Mutations in an antibody Fv designed against an AMP-binding enzyme

The target is an AMP-binding enzyme, or possibly one domain of it: MIITSGYRVSPQEVEGAIADHPAVADAAVIGVPDDERGTVPKAFVVTTDEDRQTPELKERIGDRVKDGLAPYEYPRTIEFVDELPKTSTGKVRRQTLRERAGITDS

The starting Fv, numbered sequentially along each chain, is: VH: EVQLVESGGGLVQPGGSLRLSCAASGFSVSDYRMHWVRQSPGKGLEWVARIAKRFSITRYADSVKGRFTISADTSKNTAYLQMNSLRAEDTAIYYCSRTLGGGDPALAYWGQGTLVTVSS VL: DIQMTQSPILLSASVGDRVTITCRASQDVEDDLAWYQQRTNGSPRLLIYSASSLQSGVPSRFSGSRSGTDFTLTISSLQPEDIADYYCQQGWTDVATFGAGTKVEIK

Modelled complex:
């Protein structure tokens, strides 16, 4: 669960909205630090076609999320990745994504 | 050309149920967020519920959570508000509304409203 | 929970006057602020979206502005058809919170 300015954001709902876009093969969302909001959503996106990992596609995926979610739930950033880190049962390793985003738990 | 027509309002006793309909034309209810907003006599506008049908996401105001259910039927291009356990304070004109789109949450289109009266 | 404090509650002005209505959000809602007009017996009508963008078909005498969490709707020259209630609404959260409204009338 992500808390943005005191409001709860469900990573699963944001991931589902992102994955609705036909160019998205897989998505994971984590909370990252933000100076004004405390924590904001960041999305990691696996595309169906690596040759189309462009700023324009990133914007179009973001626009798709906006059709289903309120502004406070929008991912502030979208990062293309080749694959998501997963456990042997297929669950996303969110701590690995936090480390990739430079988040330290101290 | 975008049109929203509410129906199903009426007089109902406290504790009763009523289902409102919002028939849409000029767009698909699956492509835009749909809202219910109400306005009671002498009060301003109060948001009630929204649905993003494509994403299966619904949200409710705290005052109606657990009593009201928003839904949409794409084949009939209609949104619904099922209202159960009605209270006197639910008396209002109920508007159906659609967002502007393109990621803007503003409510660009509104129906004419349907009156719900909850009275003994 | 975000509260929208709208003022004044009642505004009496003459035709041709410049009128302003203000709305303050209890926390940052970015530019996700809309203004609506509602005439007697009518449905709400969107005037301004994204704090300052004029909706299609709305006269250019209407404008919106933002300073932090303070938002203003301005009617540059009040017309008789502008007699209505006006509402601001934040759309940043799930709960689309409306201001209490401003009644605009002609002296």
């Amino acid at each position: 669960m992500i808390i943005t300015s005191g409001y709860r954001v469900s990573p699963q709902e944001v991931e589902g909205a992102i994955a609705d876009h036909p160019a998205v093969a897989d998505a994971a969302v984590i909370g990252v630090p933000d100076d004004e909001r405390g924590t904001v959503p960041k999305a990691f996106v696996v595309t169906t076609d690596e040759d189309r990992q462009t700023p324009e596609l990133k914007e179009r995926i973001g626009d798709r999320v906006k059709d289903g979610l309120a502004p406070y739930e929008y991912p502030r950033t979208i990062e293309f990745v080749d694959e998501l880190p997963k456990t042997s049962t297929g669950k996303v390793r969110r701590q690995t994504l936090r480390e990739r985003a430079g988040i330290t738990d101290s | 050309e975008v049109q929203l027509v509410e129906s199903g309002g009426g007089l109902v006793q406290p504790g009763g149920s009523l289902r409102l309909s919002c028939a849409a034309s000029g767009f698909s209810v699956s492509d835009y967020r749909m809202h219910w907003v109400r306005q009671s006599p002498g009060k301003g506008l109060e948001w009630v519920a929204r649905i993003a049908k494509r994403f299966s996401i619904t949200r409710y105001a705290d005052s109606v959570k657990g009593r009201f259910t928003i839904s949409a039927d794409t084949s009939k291009n209609t949104a619904y508000l099922q209202m159960n356990s009605l209270r006197a304070e639910d008396t209002a004109i109920y508007y159906c509304s659609r967002t502007l789109g393109g990621g803007d949450p503003a409510l660009a289109y509104w129906g004419q409203g349907t009156l719900v009266t909850v009275s003994s | 929970d975000i509260q929208m404090t709208q003022s004044p509650i009642l505004l009496s002005a003459s035709v041709g006057d410049r009128v302003t209505i203000t709305c303050r959000a209890s926390q940052d809602v970015e530019d996700d602020l809309a203004w609506y007009q509602q005439r007697t017996n009518g449905s709400p009508r969107l005037l301004i979206y994204s704090a300052s963008s004029l909706q299609s078909g709305v006269p250019s005498r209407f404008s919106g502005s933002r300073s932090g969490t303070d938002f203003t709707l301005t009617i540059s020259s009040l017309q008789p058809e502008d007699i209505a209630d006006y509402y601001c609404q934040q759309g940043w959260t799930d709960v689309a919170t409306f201001g209490a409204g401003t009644k605009v009338e002609i002296k």

All structures and binding effects described here are predicted by computation, and none is an experimental finding.

1. The first variant is VH Phe55Arg, in CDR-H2. Predicted affinity falls sharply. Phe55 rests against target Ala17, Asp20, Arg64, Asp67 and Gly68, all in helices, whereas the arginine has no reliable modelled position. Despite the two nearby aspartates, this patch appears to suit a flat, nonpolar ring better than a flexible cation, which Arg64 could also repel. The starting sequence remains the working design.

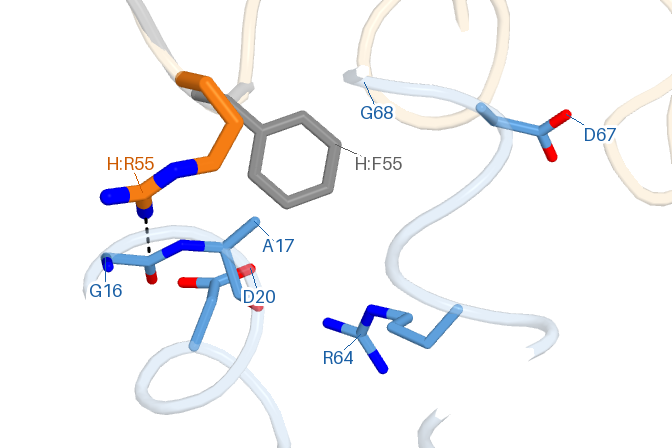
VH Phe55Arg near target Ala17, Asp20, Arg64, Asp67 and Gly68, with the old side chain gray, the new one orange and target residues blue. The close-ups each come from a single predicted structure, whose polar contacts are dashed; some don't hold up in repeat predictions, and the text doesn't count them.

2. VL Asp32Tyr, in CDR-L1, raises predicted affinity. Both side chains contact target Pro71, but an aromatic ring offers proline a broad nonpolar face and avoids the cost of shielding a carboxylate from water. That probably outweighs the loss of contacts from VL Trp92 to target Thr4 and Tyr7. The variant becomes the working design.

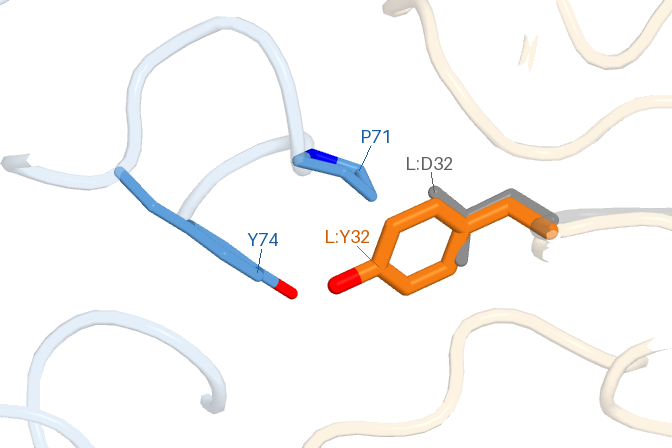
VL Asp32Tyr with target Pro71 and Tyr74.

3. With VL Ser53Thr, in CDR-L2, predicted affinity is essentially unchanged. Neither residue makes a lasting contact with the target, so the added methyl group has little to act on. Elsewhere, VH Arg33 gains a hydrogen bond to the backbone of target Lys66, without evident benefit. Ser53 stays.

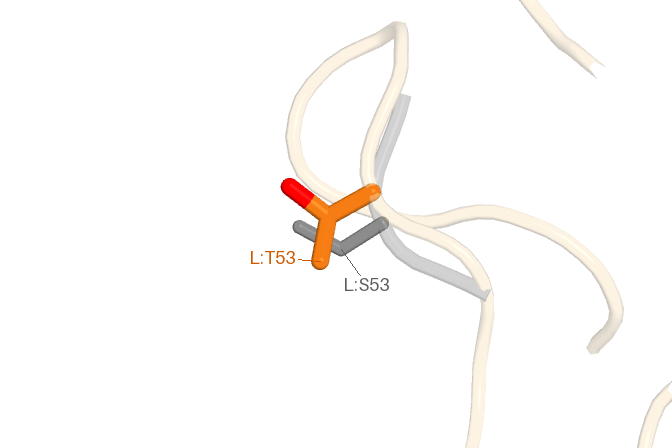
VL Ser53Thr, with no target residue near enough to draw.

4. The CDR-L3 mutation VL Gly91Val brings a rise in predicted affinity. Glycine and valine both only graze target Pro71, so the contacts do not explain the gain. Valine restricts the backbone more than glycine does and might steady the loop that carries VL Trp92, but this is conjecture. Val91 joins Tyr32 in the working design.

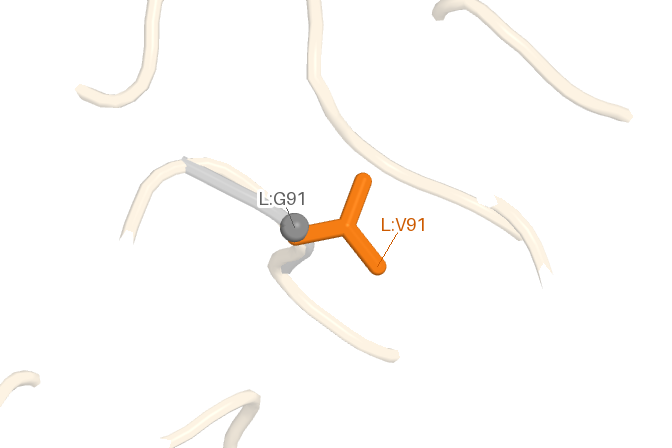
VL Gly91Val, shown without target residues because none lies close enough.

5. Further along CDR-L3 comes VL Asp94Pro, and predicted affinity falls steeply. Asp94 lies against target Tyr72 and hydrogen-bonds to it, although it also sits near the like charge of Glu73. Proline removes that charge and contacts Ala70 and Tyr72, but the hydrogen bond disappears. VL Asp28 also loses its packing and backbone hydrogen bond with target Arg37, and VH Ile57 leaves target Leu69. A new hydrogen bond from VL Gln27 to target Tyr7 evidently cannot compensate. The missing bond to Tyr72 and proline's backbone constraint may both contribute, and Asp94 is retained.

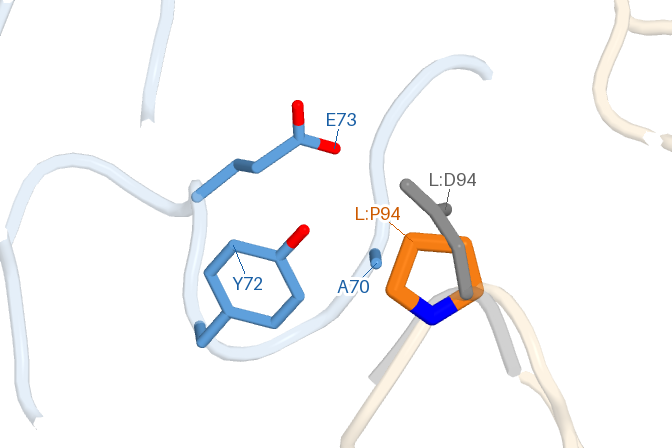
VL Asp94Pro beside target Ala70, Tyr72 and Glu73.

6. At the neighboring position, VL Thr93Ser lowers predicted affinity. Threonine touches both target Tyr7 and Tyr72, while serine reaches only Tyr7. The two side chains share a hydroxyl, so the result suggests that threonine's methyl group helps it fit against the pair of rings. The variant gains a salt bridge between VH Arg50 and target Glu73, but it is not carried forward.

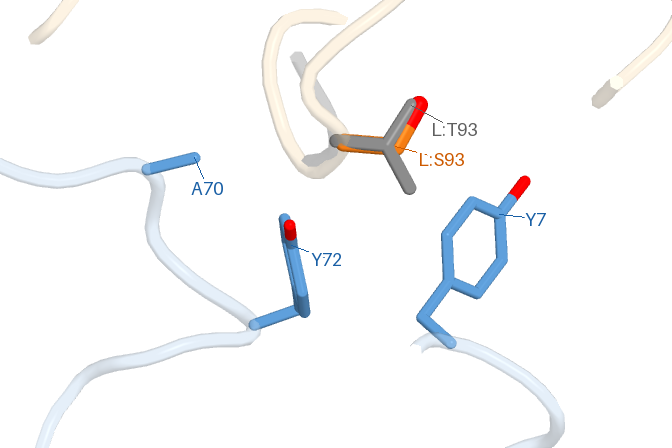
VL Thr93Ser with target Tyr7, Ala70 and Tyr72.

7. For VH Arg33Leu, in CDR-H1, predicted affinity rises. Arginine hydrogen-bonds to the backbone of target Lys66 and Leu69 and lies against Asp67 and Gly68. Leucine gives up the bonds but keeps both packing contacts. Meanwhile, VH Arg50 trades a hydrogen bond to the target Gly68 backbone for a salt bridge with Glu73, VL Gln27 bonds to target Tyr7, and VH Ile57 loses contact with target Leu69. A compact nonpolar residue may cover this helix end at less cost than a charged one that must shed water, though the surrounding changes could also contribute. Leu33 enters the working design.

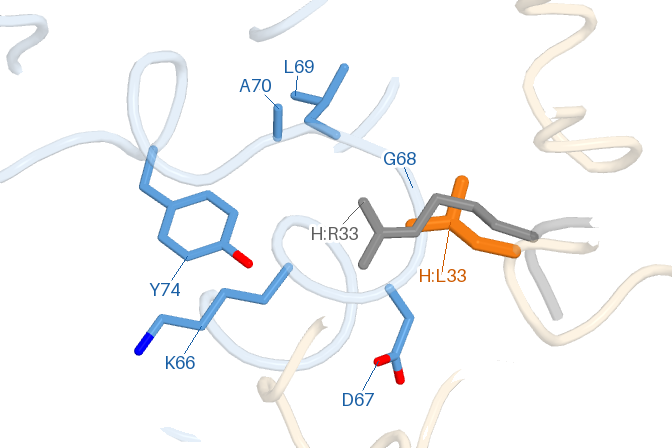
VH Arg33Leu beside target Lys66 through Ala70, and Tyr74.

8. VH Ala52Ser, in CDR-H2, leaves predicted affinity about level. Each small side chain sits against target Gly68, whose lack of a side chain permits close approach. The added hydroxyl finds no hydrogen-bond partner on the target, and a regained contact between VL Trp92 and target Thr4 makes no clear difference. The working design keeps alanine.

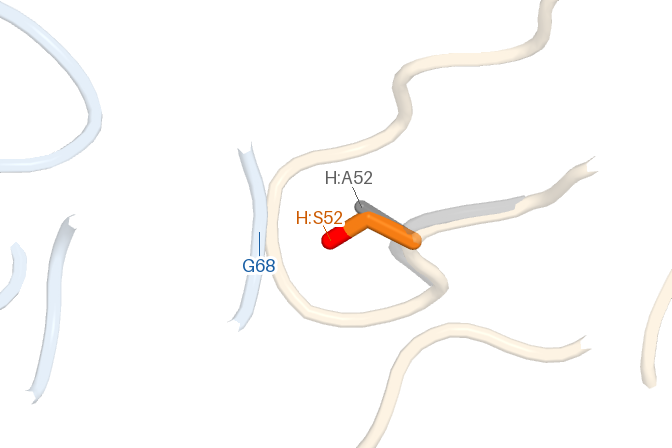
VH Ala52Ser next to target Gly68.

9. The next variant is VH Ser28Thr, for which predicted affinity hardly moves. This CDR-H1 position has no consistent contact with the target as either serine or threonine, so a conservative exchange would be expected to matter little. The mutation is set aside.

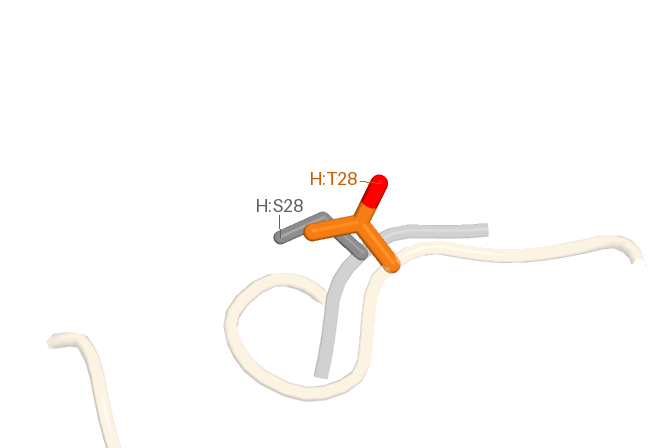
VH Ser28Thr, with no target residue within drawing range.

10. VL Tyr32Val causes a large fall in predicted affinity. In the working design, Tyr32 now spans target Pro71 and Tyr74. The shorter valine holds only the proline, while VL Glu30 gains some packing against target Arg37. Taken with the aspartate tested earlier, this suggests that nonpolar character alone is insufficient and that the site rewards the reach and flat surface of a ring. Tyr32 remains.

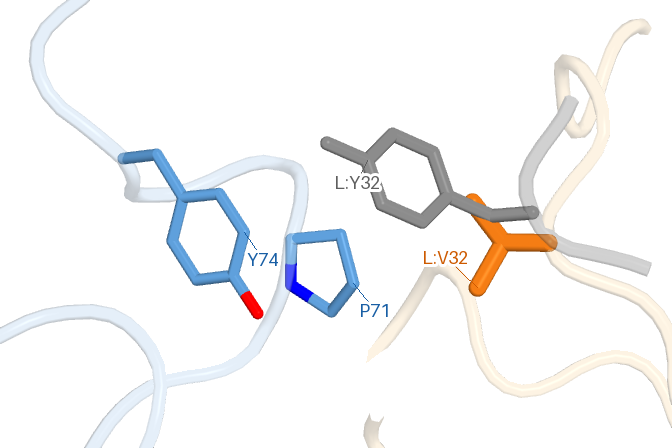
VL Tyr32Val alongside target Pro71 and Tyr74.

11. Back in CDR-H2, VH Ile57Leu has no appreciable effect on predicted affinity. Both isomers lie against target Glu13, which also forms a salt bridge with VH Arg59. They are equal in size and similar in reach, and the contact seems indifferent to where the side chain branches. Isoleucine is kept.

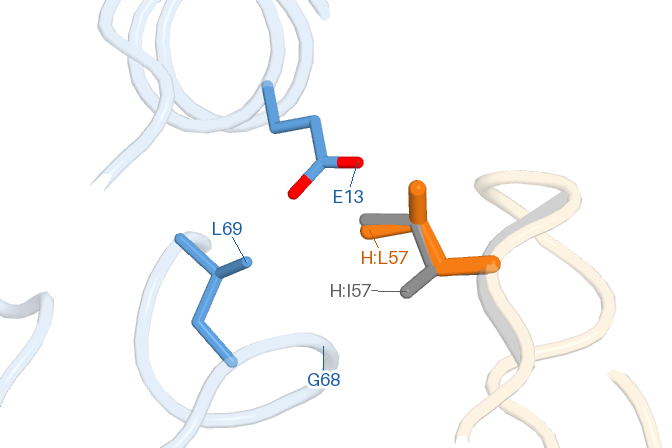
VH Ile57Leu near target Glu13, Gly68 and Leu69.

12. When the mutation is VL Asp94Asn, predicted affinity falls. Asparagine preserves the hydrogen bond to target Tyr72 and removes the like charge near Glu73, but it no longer packs against the tyrosine. As with proline, VL Asp28 loses its packing and backbone bond with target Arg37, although here VL Glu30 gains contact with that residue. A hydrogen bond alone therefore seems insufficient, and aspartate may help position the wider VL surface. Asp94 stays in place.

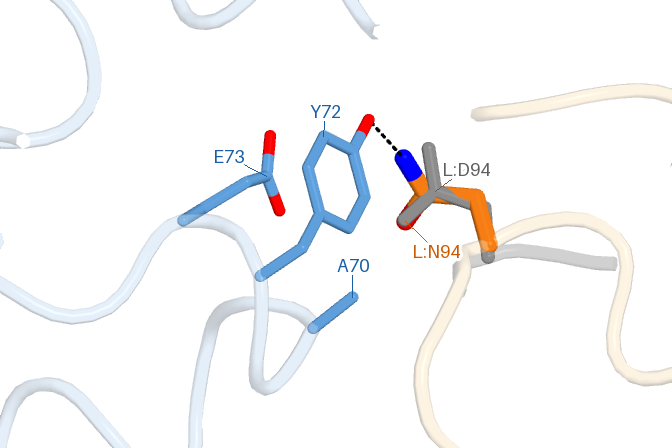
VL Asp94Asn with target Ala70, Tyr72 and Glu73.

13. VH Arg54Ser, in CDR-H2, sends predicted affinity sharply down. Arginine packs against target Asp20 and forms a salt bridge with it, despite the nearby positive charge of target Arg64. Serine scarcely reaches Asp20, and the pose shifts. VH Leu33 and Ala52 lose target Gly68, and VH Arg50 loses its salt bridge to target Glu73. New contacts form from VH Lys53, VH Ile57 and VL Glu30 to target Asp67, Gly68 and Arg37, respectively. The long, charged side chain probably anchors the loop in a way these substitutes cannot, and Arg54 is retained.

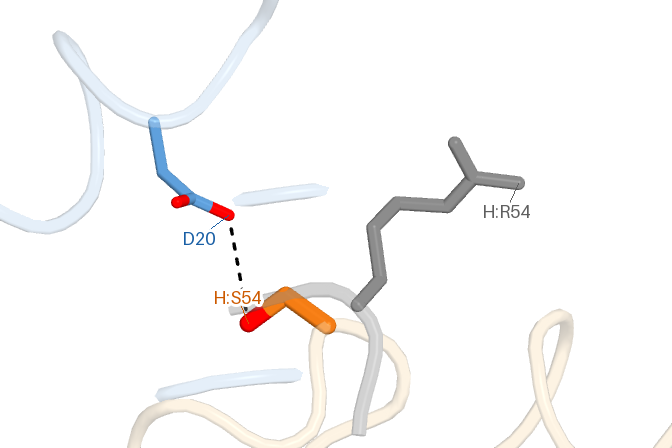
VH Arg54Ser near target Asp20, with the old binder laid onto the new pose.

14. With VH Gly103Tyr, in CDR-H3, predicted affinity stays much the same. Glycine makes a backbone hydrogen bond to target Asp67, whereas tyrosine establishes no stable target contact. VH Phe55 picks up packing against Asp67, and VH Ile57 against target Leu69, which may offset the lost bond. An aromatic ring appears to add little without a surface to settle on. The working design keeps Gly103.

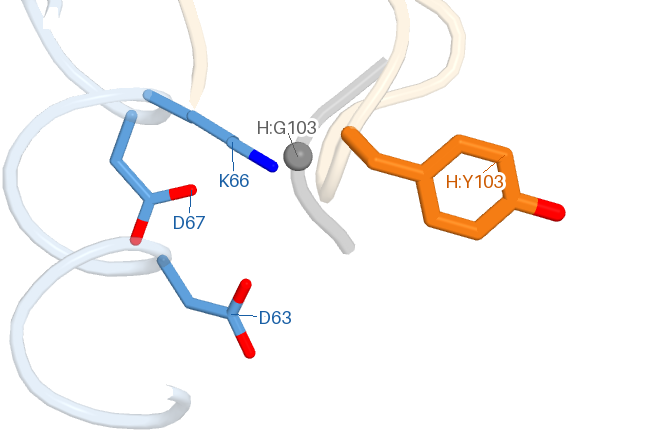
VH Gly103Tyr near target Asp63, Lys66 and Asp67.

15. VL Thr93Glu produces a fall in predicted affinity. Glutamate still contacts target Tyr7 and Tyr72 and even adds a hydrogen bond to Tyr7. However, VL Asp28 loses its packing and backbone bond with target Arg37, while VL Glu30 gains packing there. Serine and glutamate both do less well than threonine, which suggests that its compact, branched shape suits this site. The extra charge beside VL Asp94 may also be costly. Thr93 stays.

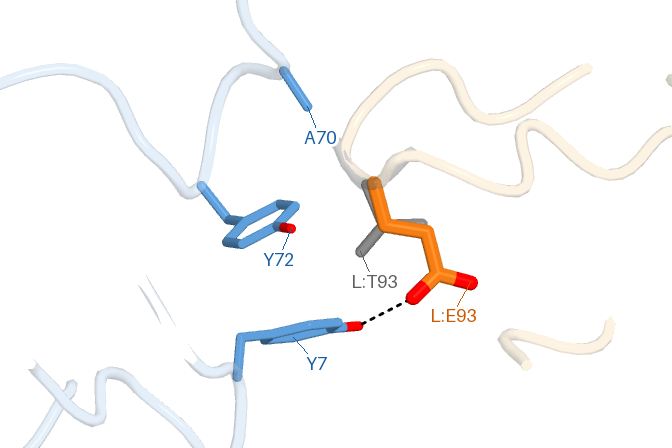
VL Thr93Glu beside target Tyr7, Ala70 and Tyr72.

16. For VH Ile57Val, predicted affinity falls. Valine is one carbon smaller than isoleucine and makes only marginal contact with target Glu13. Since leucine preserves that contact and is tolerated, reach seems to matter more than branching here. Ile57 is retained.

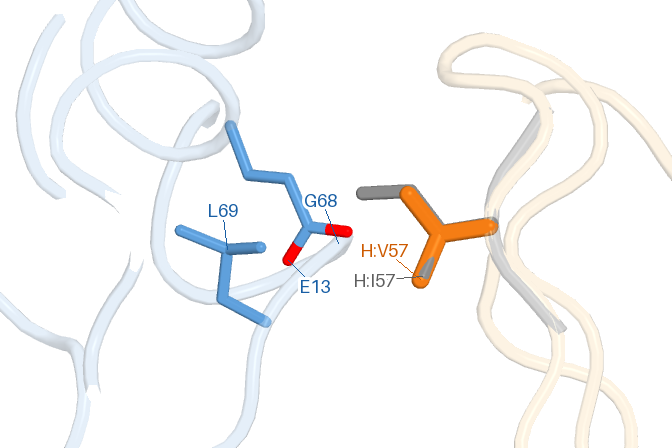
VH Ile57Val with target Glu13, Gly68 and Leu69.

The best design overall is variant 7, which combines VH Arg33Leu with VL Asp32Tyr/Gly91Val. Its predicted affinity is far higher than that of the starting Fv, although confidence in its modelled interface is only moderate.

Its sequence is: VH: EVQLVESGGGLVQPGGSLRLSCAASGFSVSDYLMHWVRQSPGKGLEWVARIAKRFSITRYADSVKGRFTISADTSKNTAYLQMNSLRAEDTAIYYCSRTLGGGDPALAYWGQGTLVTVSS VL: DIQMTQSPILLSASVGDRVTITCRASQDVEDYLAWYQQRTNGSPRLLIYSASSLQSGVPSRFSGSRSGTDFTLTISSLQPEDIADYYCQQVWTDVATFGAGTKVEIK

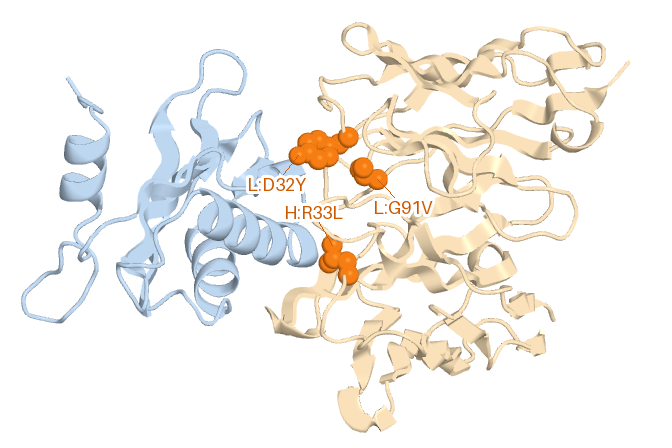
The final complex, with the target pale blue, the binder pale orange and the side chains that differ from the start as orange spheres.

Against the target's helices, the predictions favor nonpolar packing flanked by positive charges. Phenylalanine at VH 55 covers target Ala17, Asp20, Arg64 and Gly68, while leucine at VH 33 and a small residue at VH 52 fit against the helix end at Gly68. VH 57 needs the reach of isoleucine or leucine to meet target Glu13. Arginine at VH 54 pairs with target Asp20. VH Arg50 and Arg59 supply further salt bridges to target Glu73 and Glu13, though neither was mutated.

Around target Pro71, Tyr72 and Tyr74, the predictions favor rings and closely fitted small residues. These are tyrosine at VL 32, threonine at VL 93 against target Tyr7 and Tyr72, and aspartate at VL 94 to bond with Tyr72. Valine is preferred to glycine at VL 91, for reasons that remain unclear. The unmutated VL Trp92 and VH Pro105 also cover Pro71, while VL Asp28 and Glu30 engage target Arg37.

The changes to avoid, on these predictions, are arginine at VH 55, shorter side chains at VH 54, VH 57, VL 32 or VL 93, and CDR-L3 mutations that loosen the hold on target Tyr72 or Arg37. Conservative exchanges away from the interface offer little, and an added hydrogen bond or a removed like charge does not by itself raise predicted affinity.